The target is prostate and testis expressed protein 1 from Manis, possibly a single domain of it.

Target sequence: MTEIVQCRMCHLQFPGEECSRGRGICAAAKEEACTTGRIFKNDGTPWLTFMGCLKNCANVNRIKWSAYLVDFRCCRGSDLCNEDL

Starting minibinder: MSLSQKEQLKIFAKQIAQFAKKTKKNKKALRIFVNIARELLKELEEEGEEELEEFEEELKELEELEEE

Backbone model:
Amino acid sequence: MTEIVQCRMCHLQFPGEECSRGRGICAAAKEEACTTGRIFKNDGTPWLTFMGCLKNCANVNRIKWSAYLVDFRCCRGSDLCNEDL
Amino acid sequence: MSLSQKEQLKIFAKQIAQFAKKTKKNKKALRIFVNIARELLKELEEEGEEELEEFEEELKELEELEEE
Repeated sequence: MTEIVQCRMCHLQFPGEECSRGRGICAAAKEEACTTGRIFKNDGTPWLTFMGCLKNCANVNRIKWSAYLVDFRCCRGSDLCNEDL
Repeated sequence: MSLSQKEQLKIFAKQIAQFAKKTKKNKKALRIFVNIARELLKELEEEGEEELEEFEEELKELEELEEE
């Protein structure tokens, strides 16, 4: 029974740095998934990374928003699956 | 799972709001997320999205936390 999966948590990470806030593990319930979200500047350089457990997580496939590109990946297949997304 | 730009922006907004709530004790991070959420609301309004009341309420709550 895999109704709960553990996910890597980091509320905010800047490129090339360790997690600036909220590093840990969260438990994703049945309606949640592990996620890694990334925001890139328009030139493709990374700006922000977010990792955690999200309710109703859905992929966002490199959409253009303002001066940025946004990508979110969701997974539930194993504990900490989002760590290497 | 090929979704339209408008639908993906809505997903992004909901997911950013969840992260903002989780980081509310860190004012620097909260400010970053609130700025992102504010720009997303503006973009969604320009795209003609009409069902933004829930997101607007969440953004107002986050803005109040930012000002503490």

Every structure and binding effect described here is predicted by computation rather than measured.

## Variant 1

What happens with Q18D+N26W, in the binder's first helix and the loop after it?

Prediction: The pair is very harmful. In the starting design, binder Gln18 lies against target Leu54 and Lys55 and hydrogen-bonds to the Lys55 backbone, while binder Asn26 touches target Arg21. The variant has no reliable placement on the target. Aspartate's shorter reach or tryptophan's bulk could be responsible.

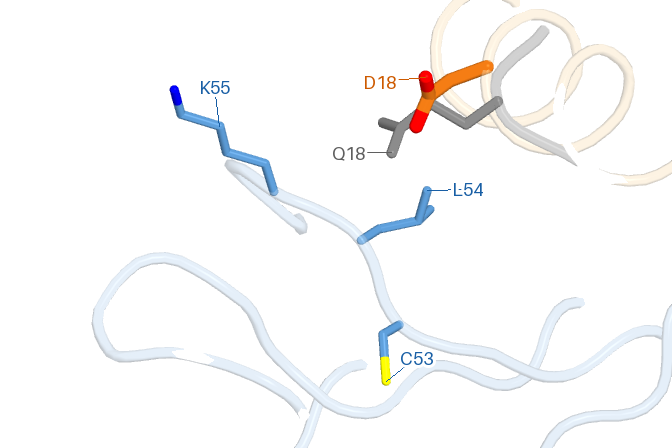
Q18D near target Cys53, Leu54 and Lys55, with the old side chain gray, the new one orange and target residues blue. These views use one predicted model apiece and draw its polar contacts as dashes; a bond that most other predictions lack is treated as absent in the text.

## Variant 2

How does the binder take I11N+L40R, which makes a hydrophobic residue polar in each helix?

Prediction: It is much less likely to bind, by the model. Binder Ile11 originally rests on target Ala58 and Val60, and binder Leu40 on target Trp65. No dependable pose emerges for the variant. Lost hydrophobic packing is a plausible cause, though the two mutations cannot be separated.

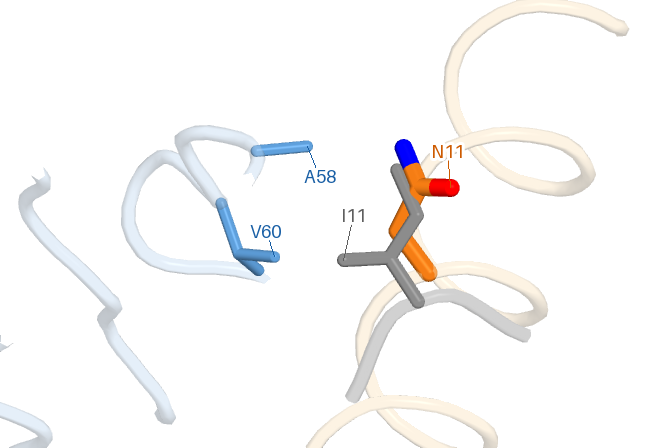
I11N beside target Ala58 and Val60.

## Variant 3

What does a long, charged side chain do in the second helix, with I32R?

Prediction: This variant ranks worse. Binder Ile32 touches target Phe14, and arginine extends that contact to target Leu12, Trp47 and Leu48. These neighbors are all hydrophobic, so the wider reach probably fails to repay the cost of placing a charge among them.

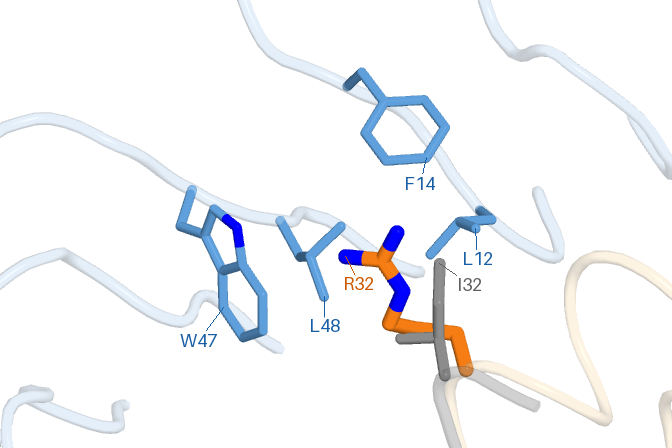
I32R among target Leu12, Phe14, Trp47 and Leu48.

## Variant 4

Does reversing a charge in the second helix, with E45K, make a difference?

Prediction: The mutation is harmless, ranking about level. Neither glutamate nor lysine at binder position 45 keeps any lasting contact with the target, which likely explains the indifference. The starting sequence remains the working design.

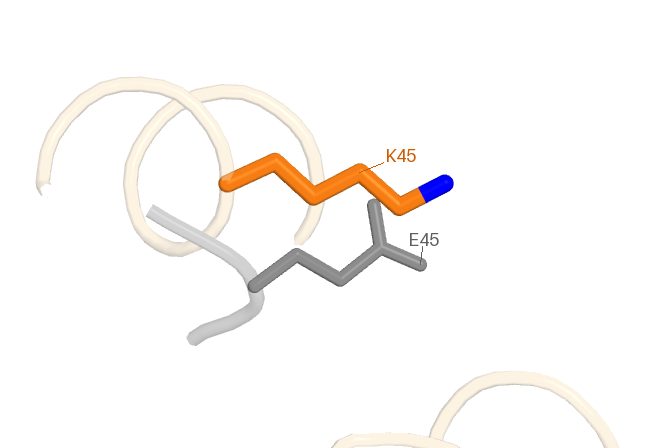
E45K, with no target residue near enough to draw.

## Variant 5

What follows from adding a hydroxyl to a first-helix ring, with F12Y?

Prediction: The variant should bind more weakly. Binder Phe12 sits among target Ile39, Trp65, Val70 and Phe72, and with tyrosine the model cannot settle on a pose. A hydroxyl needs both space and a hydrogen-bond partner, which this greasy patch may not readily offer.

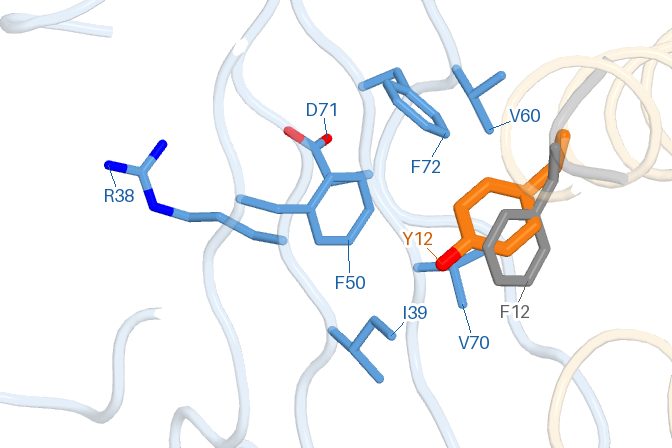
F12Y with target Arg38, Ile39, Phe50, Val60, Val70, Asp71 and Phe72.

## Variant 6

How does L40T, a smaller and more polar residue in the second helix, compare?

Prediction: It ranks better and becomes the working design. Binder Leu40 simply leans on target Trp65, whereas threonine hydrogen-bonds to it. Binder Glu39 also gains contact with target Ser66, and binder Glu43 bonds to the Ser66 backbone. The small hydroxyl-bearing side chain seems to help this end of the helix settle against the target.

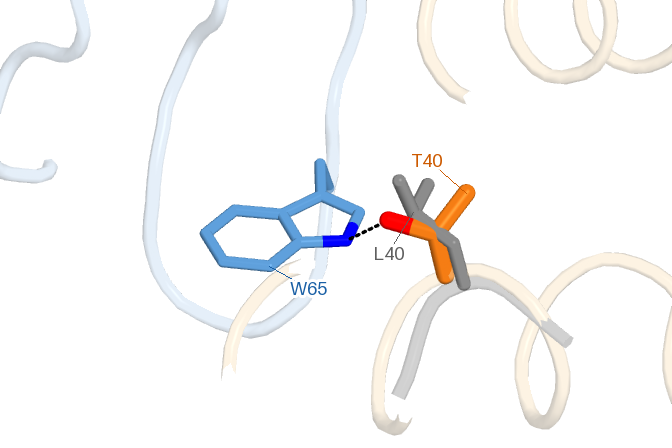
L40T next to target Trp65.

## Variant 7

What comes of Q5W+Q8T+I36T, spread across both helices?

Prediction: Binding is expected to be much weaker. In the working design, binder Gln5 and Gln8 hydrogen-bond to the backbones of target Lys64 and Asn61 respectively, and binder Ile36 packs against target Trp65. The variant yields no trustworthy pose. Threonine may be too short at position 8 or too polar at 36, but no mutation is isolated.

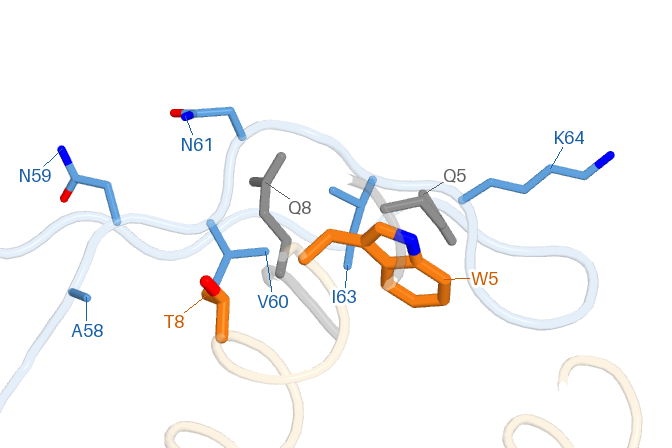
Q8T and Q5W, overlaid on the earlier design's pose, with target Ala58, Asn59, Val60, Asn61, Ile63 and Lys64.

## Variant 8

What is the effect of Q15D, midway along the first helix?

Prediction: This single mutation is very harmful. Binder Gln15 lies against target Leu54 and Phe72 and hydrogen-bonds to the backbone of Ala58. With aspartate, the binder's placement becomes uncertain. A carboxylate lacks the amide's hydrogen-bond donor and brings charge to a hydrophobic surface, and either could explain the loss.

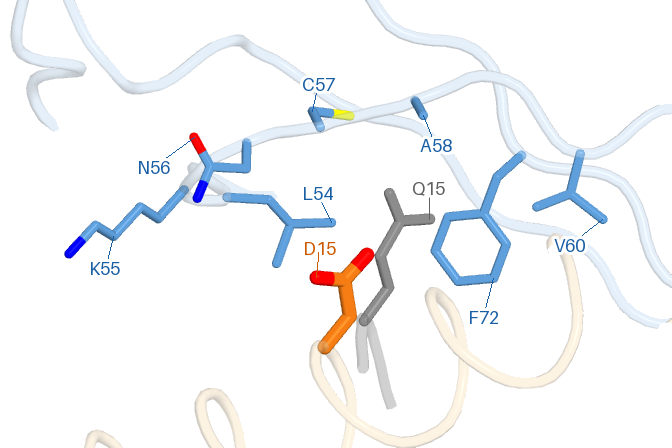
Q15D, overlaid on the earlier design's pose, with target Leu54, Lys55, Asn56, Cys57, Ala58, Val60 and Phe72.

## Variant 9

Where does Q5W+I11M+I36V, with three nonpolar replacements, rank?

Prediction: It ranks worse than the working design. Binder Trp5 keeps the bond to the target's Lys64 backbone and adds contact with Ile63, while binder Val36 touches target Ile39 as well as Trp65. However, binder Met11 retains target Ala58 but loses Val60, and binder Glu39 and Glu43 let go of target Ser66. These losses may outweigh the gains.

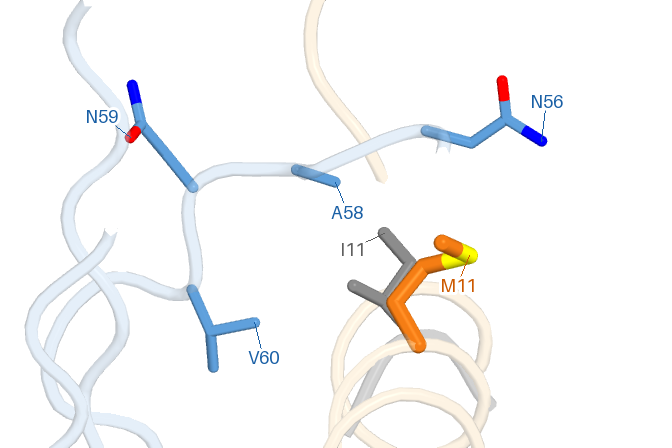
I11M near target Asn56, Ala58, Asn59 and Val60.

## Variant 10

What about Q15N+N26D, which shortens a first-helix amide and puts an acid in the loop?

Prediction: The pair is helpful, and both mutations join the working design. Binder Asn15 preserves the glutamine's contacts with target Leu54, Phe72 and the Ala58 backbone. Since asparagine is about the size of aspartate, Variant 8 probably suffers from chemistry more than length. Binder Asp26 turns a simple contact with target Arg21 into a salt bridge and hydrogen-bonds to target His11. That is an appealing explanation, though neither mutation is tested alone.

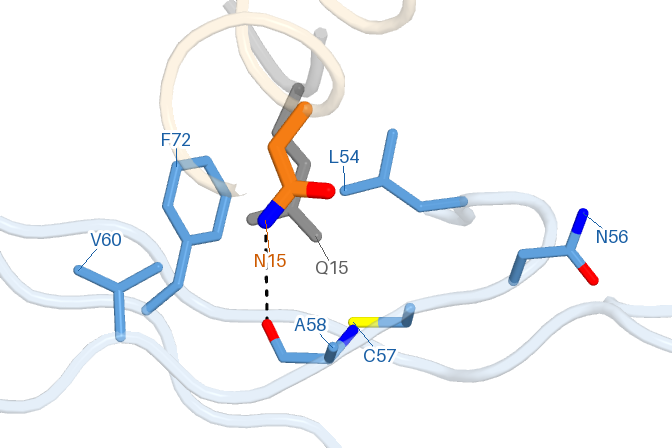
Q15N with target Leu54, Asn56, Cys57, Ala58, Val60 and Phe72.

## Variant 11

How does the design respond to T23V+K28I+F33H, on either side of the binder's loop?

Prediction: It is expected to bind more tightly, and all three mutations are carried forward. Binder Val23 keeps threonine's contact with target His11. Binder Ile28 stays against target Arg21, removing a positive charge from beside it. Binder His33 gives up phenylalanine's contact with target Leu12, but keeps Phe50 and bonds to the His11 backbone. Binder Lys22 also gains a salt bridge to target Glu32. Better-matched polar contacts may account for the shared gain.

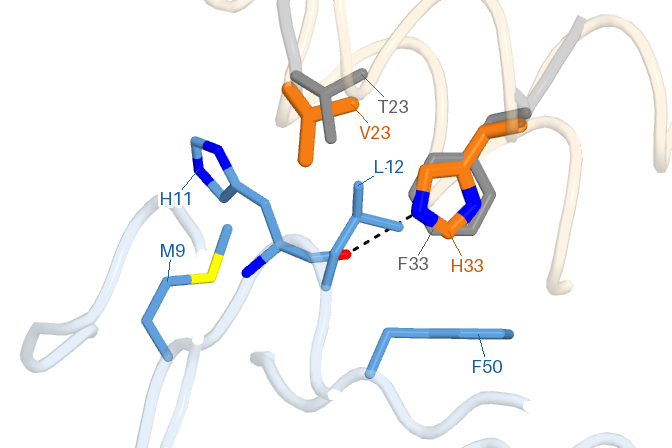
F33H and T23V with target Met9, His11, Leu12 and Phe50.

## Variant 12

What do two conservative-looking mutations in the second helix, E39D+T40V, do?

Prediction: Together they rank far worse. The shorter binder Asp39 still touches target Trp65 but loses glutamate's hydrogen bond to Ser66. Binder Val40 has threonine's shape without its hydroxyl, so the bond to target Trp65 becomes mere packing. Alongside Variant 6, this suggests that hydrogen bonds matter here.

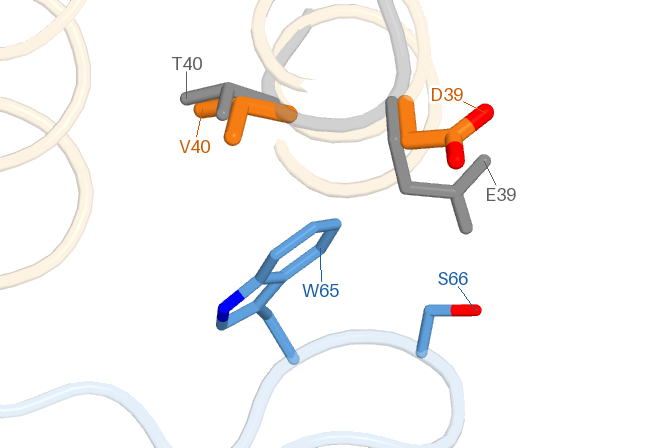
E39D and T40V beside target Trp65 and Ser66.

## Variant 13

How does F12L+E43K fare, removing a ring from one helix and reversing a charge in the other?

Prediction: By the model, binding is far less likely. Binder Leu12 keeps target Val70 and Phe72 but misses Val60 and Trp65, which phenylalanine reaches. Binder Glu43 touches target Trp65 and bonds to the Ser66 backbone, whereas lysine only grazes target Lys64, a like charge. An underfilled patch and a lost bond could both contribute.

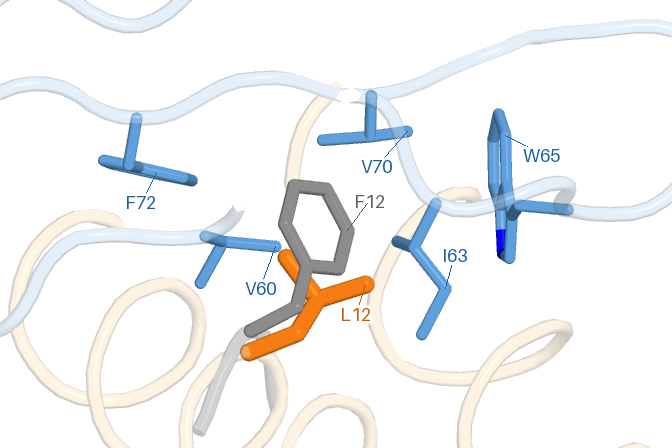
F12L among target Val60, Ile63, Trp65, Val70 and Phe72.

## Variant 14

What if two first-helix phenylalanines change together, in F12Y+F19K?

Prediction: The combination is very harmful. Binder Tyr12 keeps phenylalanine's contacts this time, although it ranks worse on its own in Variant 5. Binder Phe19 covers target Phe50, Met51 and Leu54. Lysine retains Phe50 and hydrogen-bonds to target His11 and the backbones of Cys10 and Met51, but leaves Leu54, while binder Asp26 loses its bond to target His11. The new bonds may be poor compensation for aromatic packing.

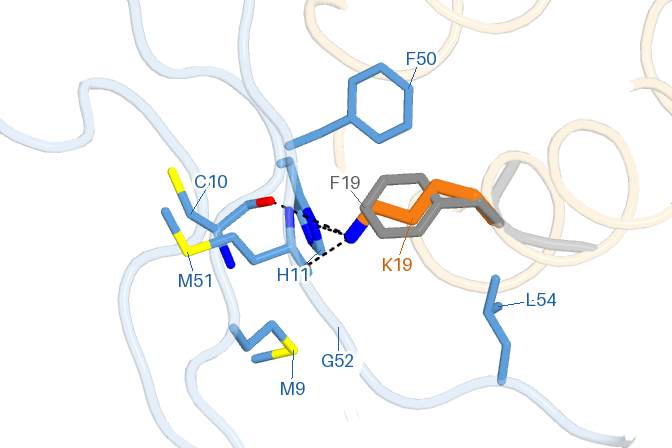
F19K with target Met9, Cys10, His11, Phe50, Met51, Gly52 and Leu54.

## Variant 15

What happens when the binder's loop takes an aromatic residue, with D26Y?

Prediction: Much weaker binding is expected. Binder Tyr26 lies against target His11, Arg21 and Gly22, but aspartate's salt bridge to Arg21 and hydrogen bond to His11 disappear. Farther away, binder Asn15 loses its bond to the target's Ala58 backbone. This isolated mutation supports the idea that a small acid suits position 26.

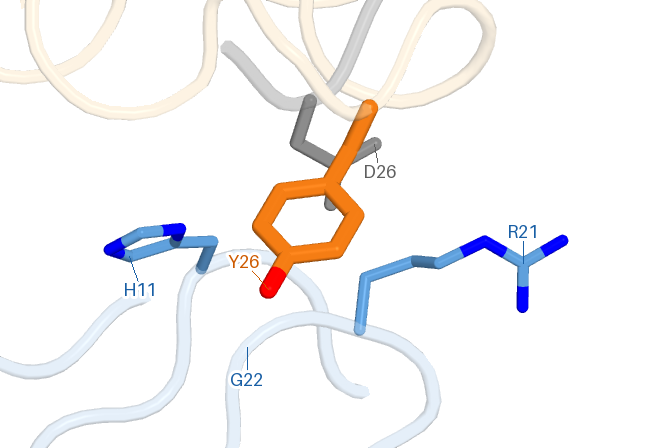
D26Y beside target His11, Arg21 and Gly22.

## Variant 16

What is the result of enlarging an isoleucine in each helix, with I16Y+I36M?

Prediction: The variant ranks far worse. Binder Tyr16 keeps target Phe50 and adds Trp65, while binder Met36 keeps target Ile39 and Trp65 and adds Trp47 and Tyr68. Meanwhile, binder Glu39 loses its hold on target Trp65 and Ser66. The larger side chains may crowd Trp65 and displace the polar contacts nearby.

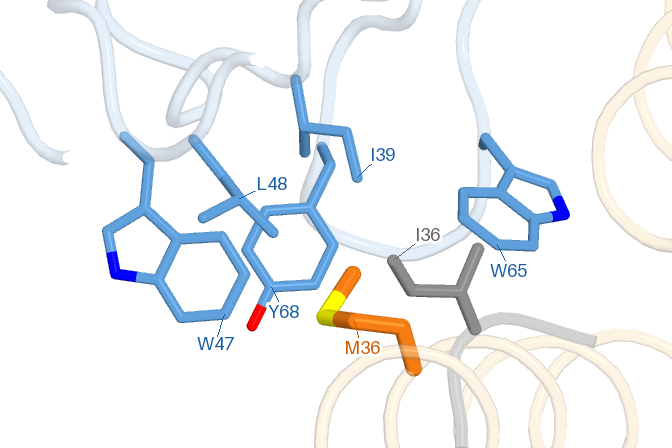
I36M among target Ile39, Trp47, Leu48, Trp65 and Tyr68.

## Variant 17

How does Q5H+K14R+E39G, involving both helices, turn out?

Prediction: It is harmful. Binder His5 preserves the bond to the target's Lys64 backbone and adds contact with Ile63, and neither lysine nor arginine at binder position 14 steadily engages the target. Binder Gly39 loses glutamate's bond to target Ser66 and hardly reaches Trp65. Glycine also tends to loosen helices, making it the likeliest cause, though it is not isolated.

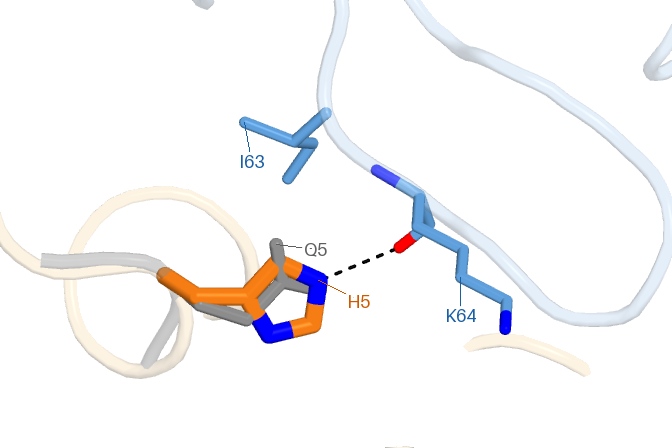
Q5H near target Ile63 and Lys64.

## What the predictions favor

The best design is Variant 11, which carries Q15N+T23V+N26D+K28I+F33H+L40T. It ranks far better than the start, and its modelled interface is confident.

Final sequence: MSLSQKEQLKIFAKNIAQFAKKVKKDKIALRIHVNIARETLKELEEEGEEELEEFEEELKELEELEEE

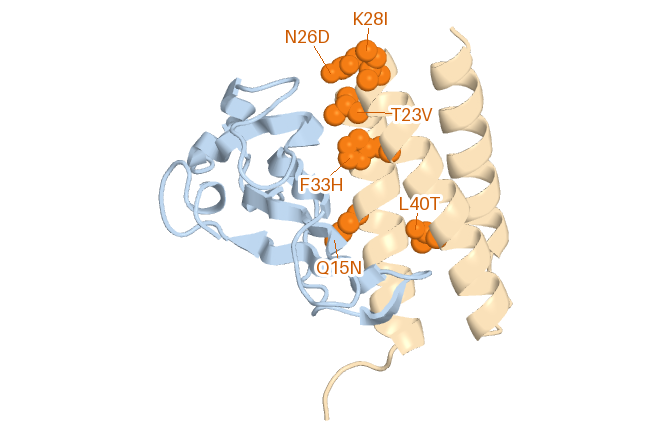
The final complex, with the target pale blue, the binder pale orange and side chains that differ from the start as orange spheres.

The predictions favor a hydrophobic center. Binder Phe12 covers target Val60, Trp65, Val70 and Phe72, and binder Phe19 covers target Phe50, Met51 and Leu54. Isoleucines at binder positions 11, 16, 32 and 36 pack around them, although only positions 12 and 32 in this group are tested alone.

Around that center, the model prefers well-matched polar side chains. Binder position 15 suits a neutral amide that bonds to the target backbone, as Gln8 and Gln18 also do. Position 26 suits aspartate, facing target Arg21 and His11, with binder His33 bonding to the His11 backbone and Lys22 pairing with target Glu32. At target Trp65 and Ser66, the favored arrangement is binder Thr40 supported by Glu39 and Glu43.

The changes to avoid, by these predictions, are a hydroxyl on the binder's ring at 12, charge beside hydrophobic surfaces at 15 or 32, an aromatic residue at 26 and, less certainly, extra bulk at 16 and 36. Above all, avoid trading a well-placed hydrogen bond or salt bridge for a side chain that merely touches more of the target.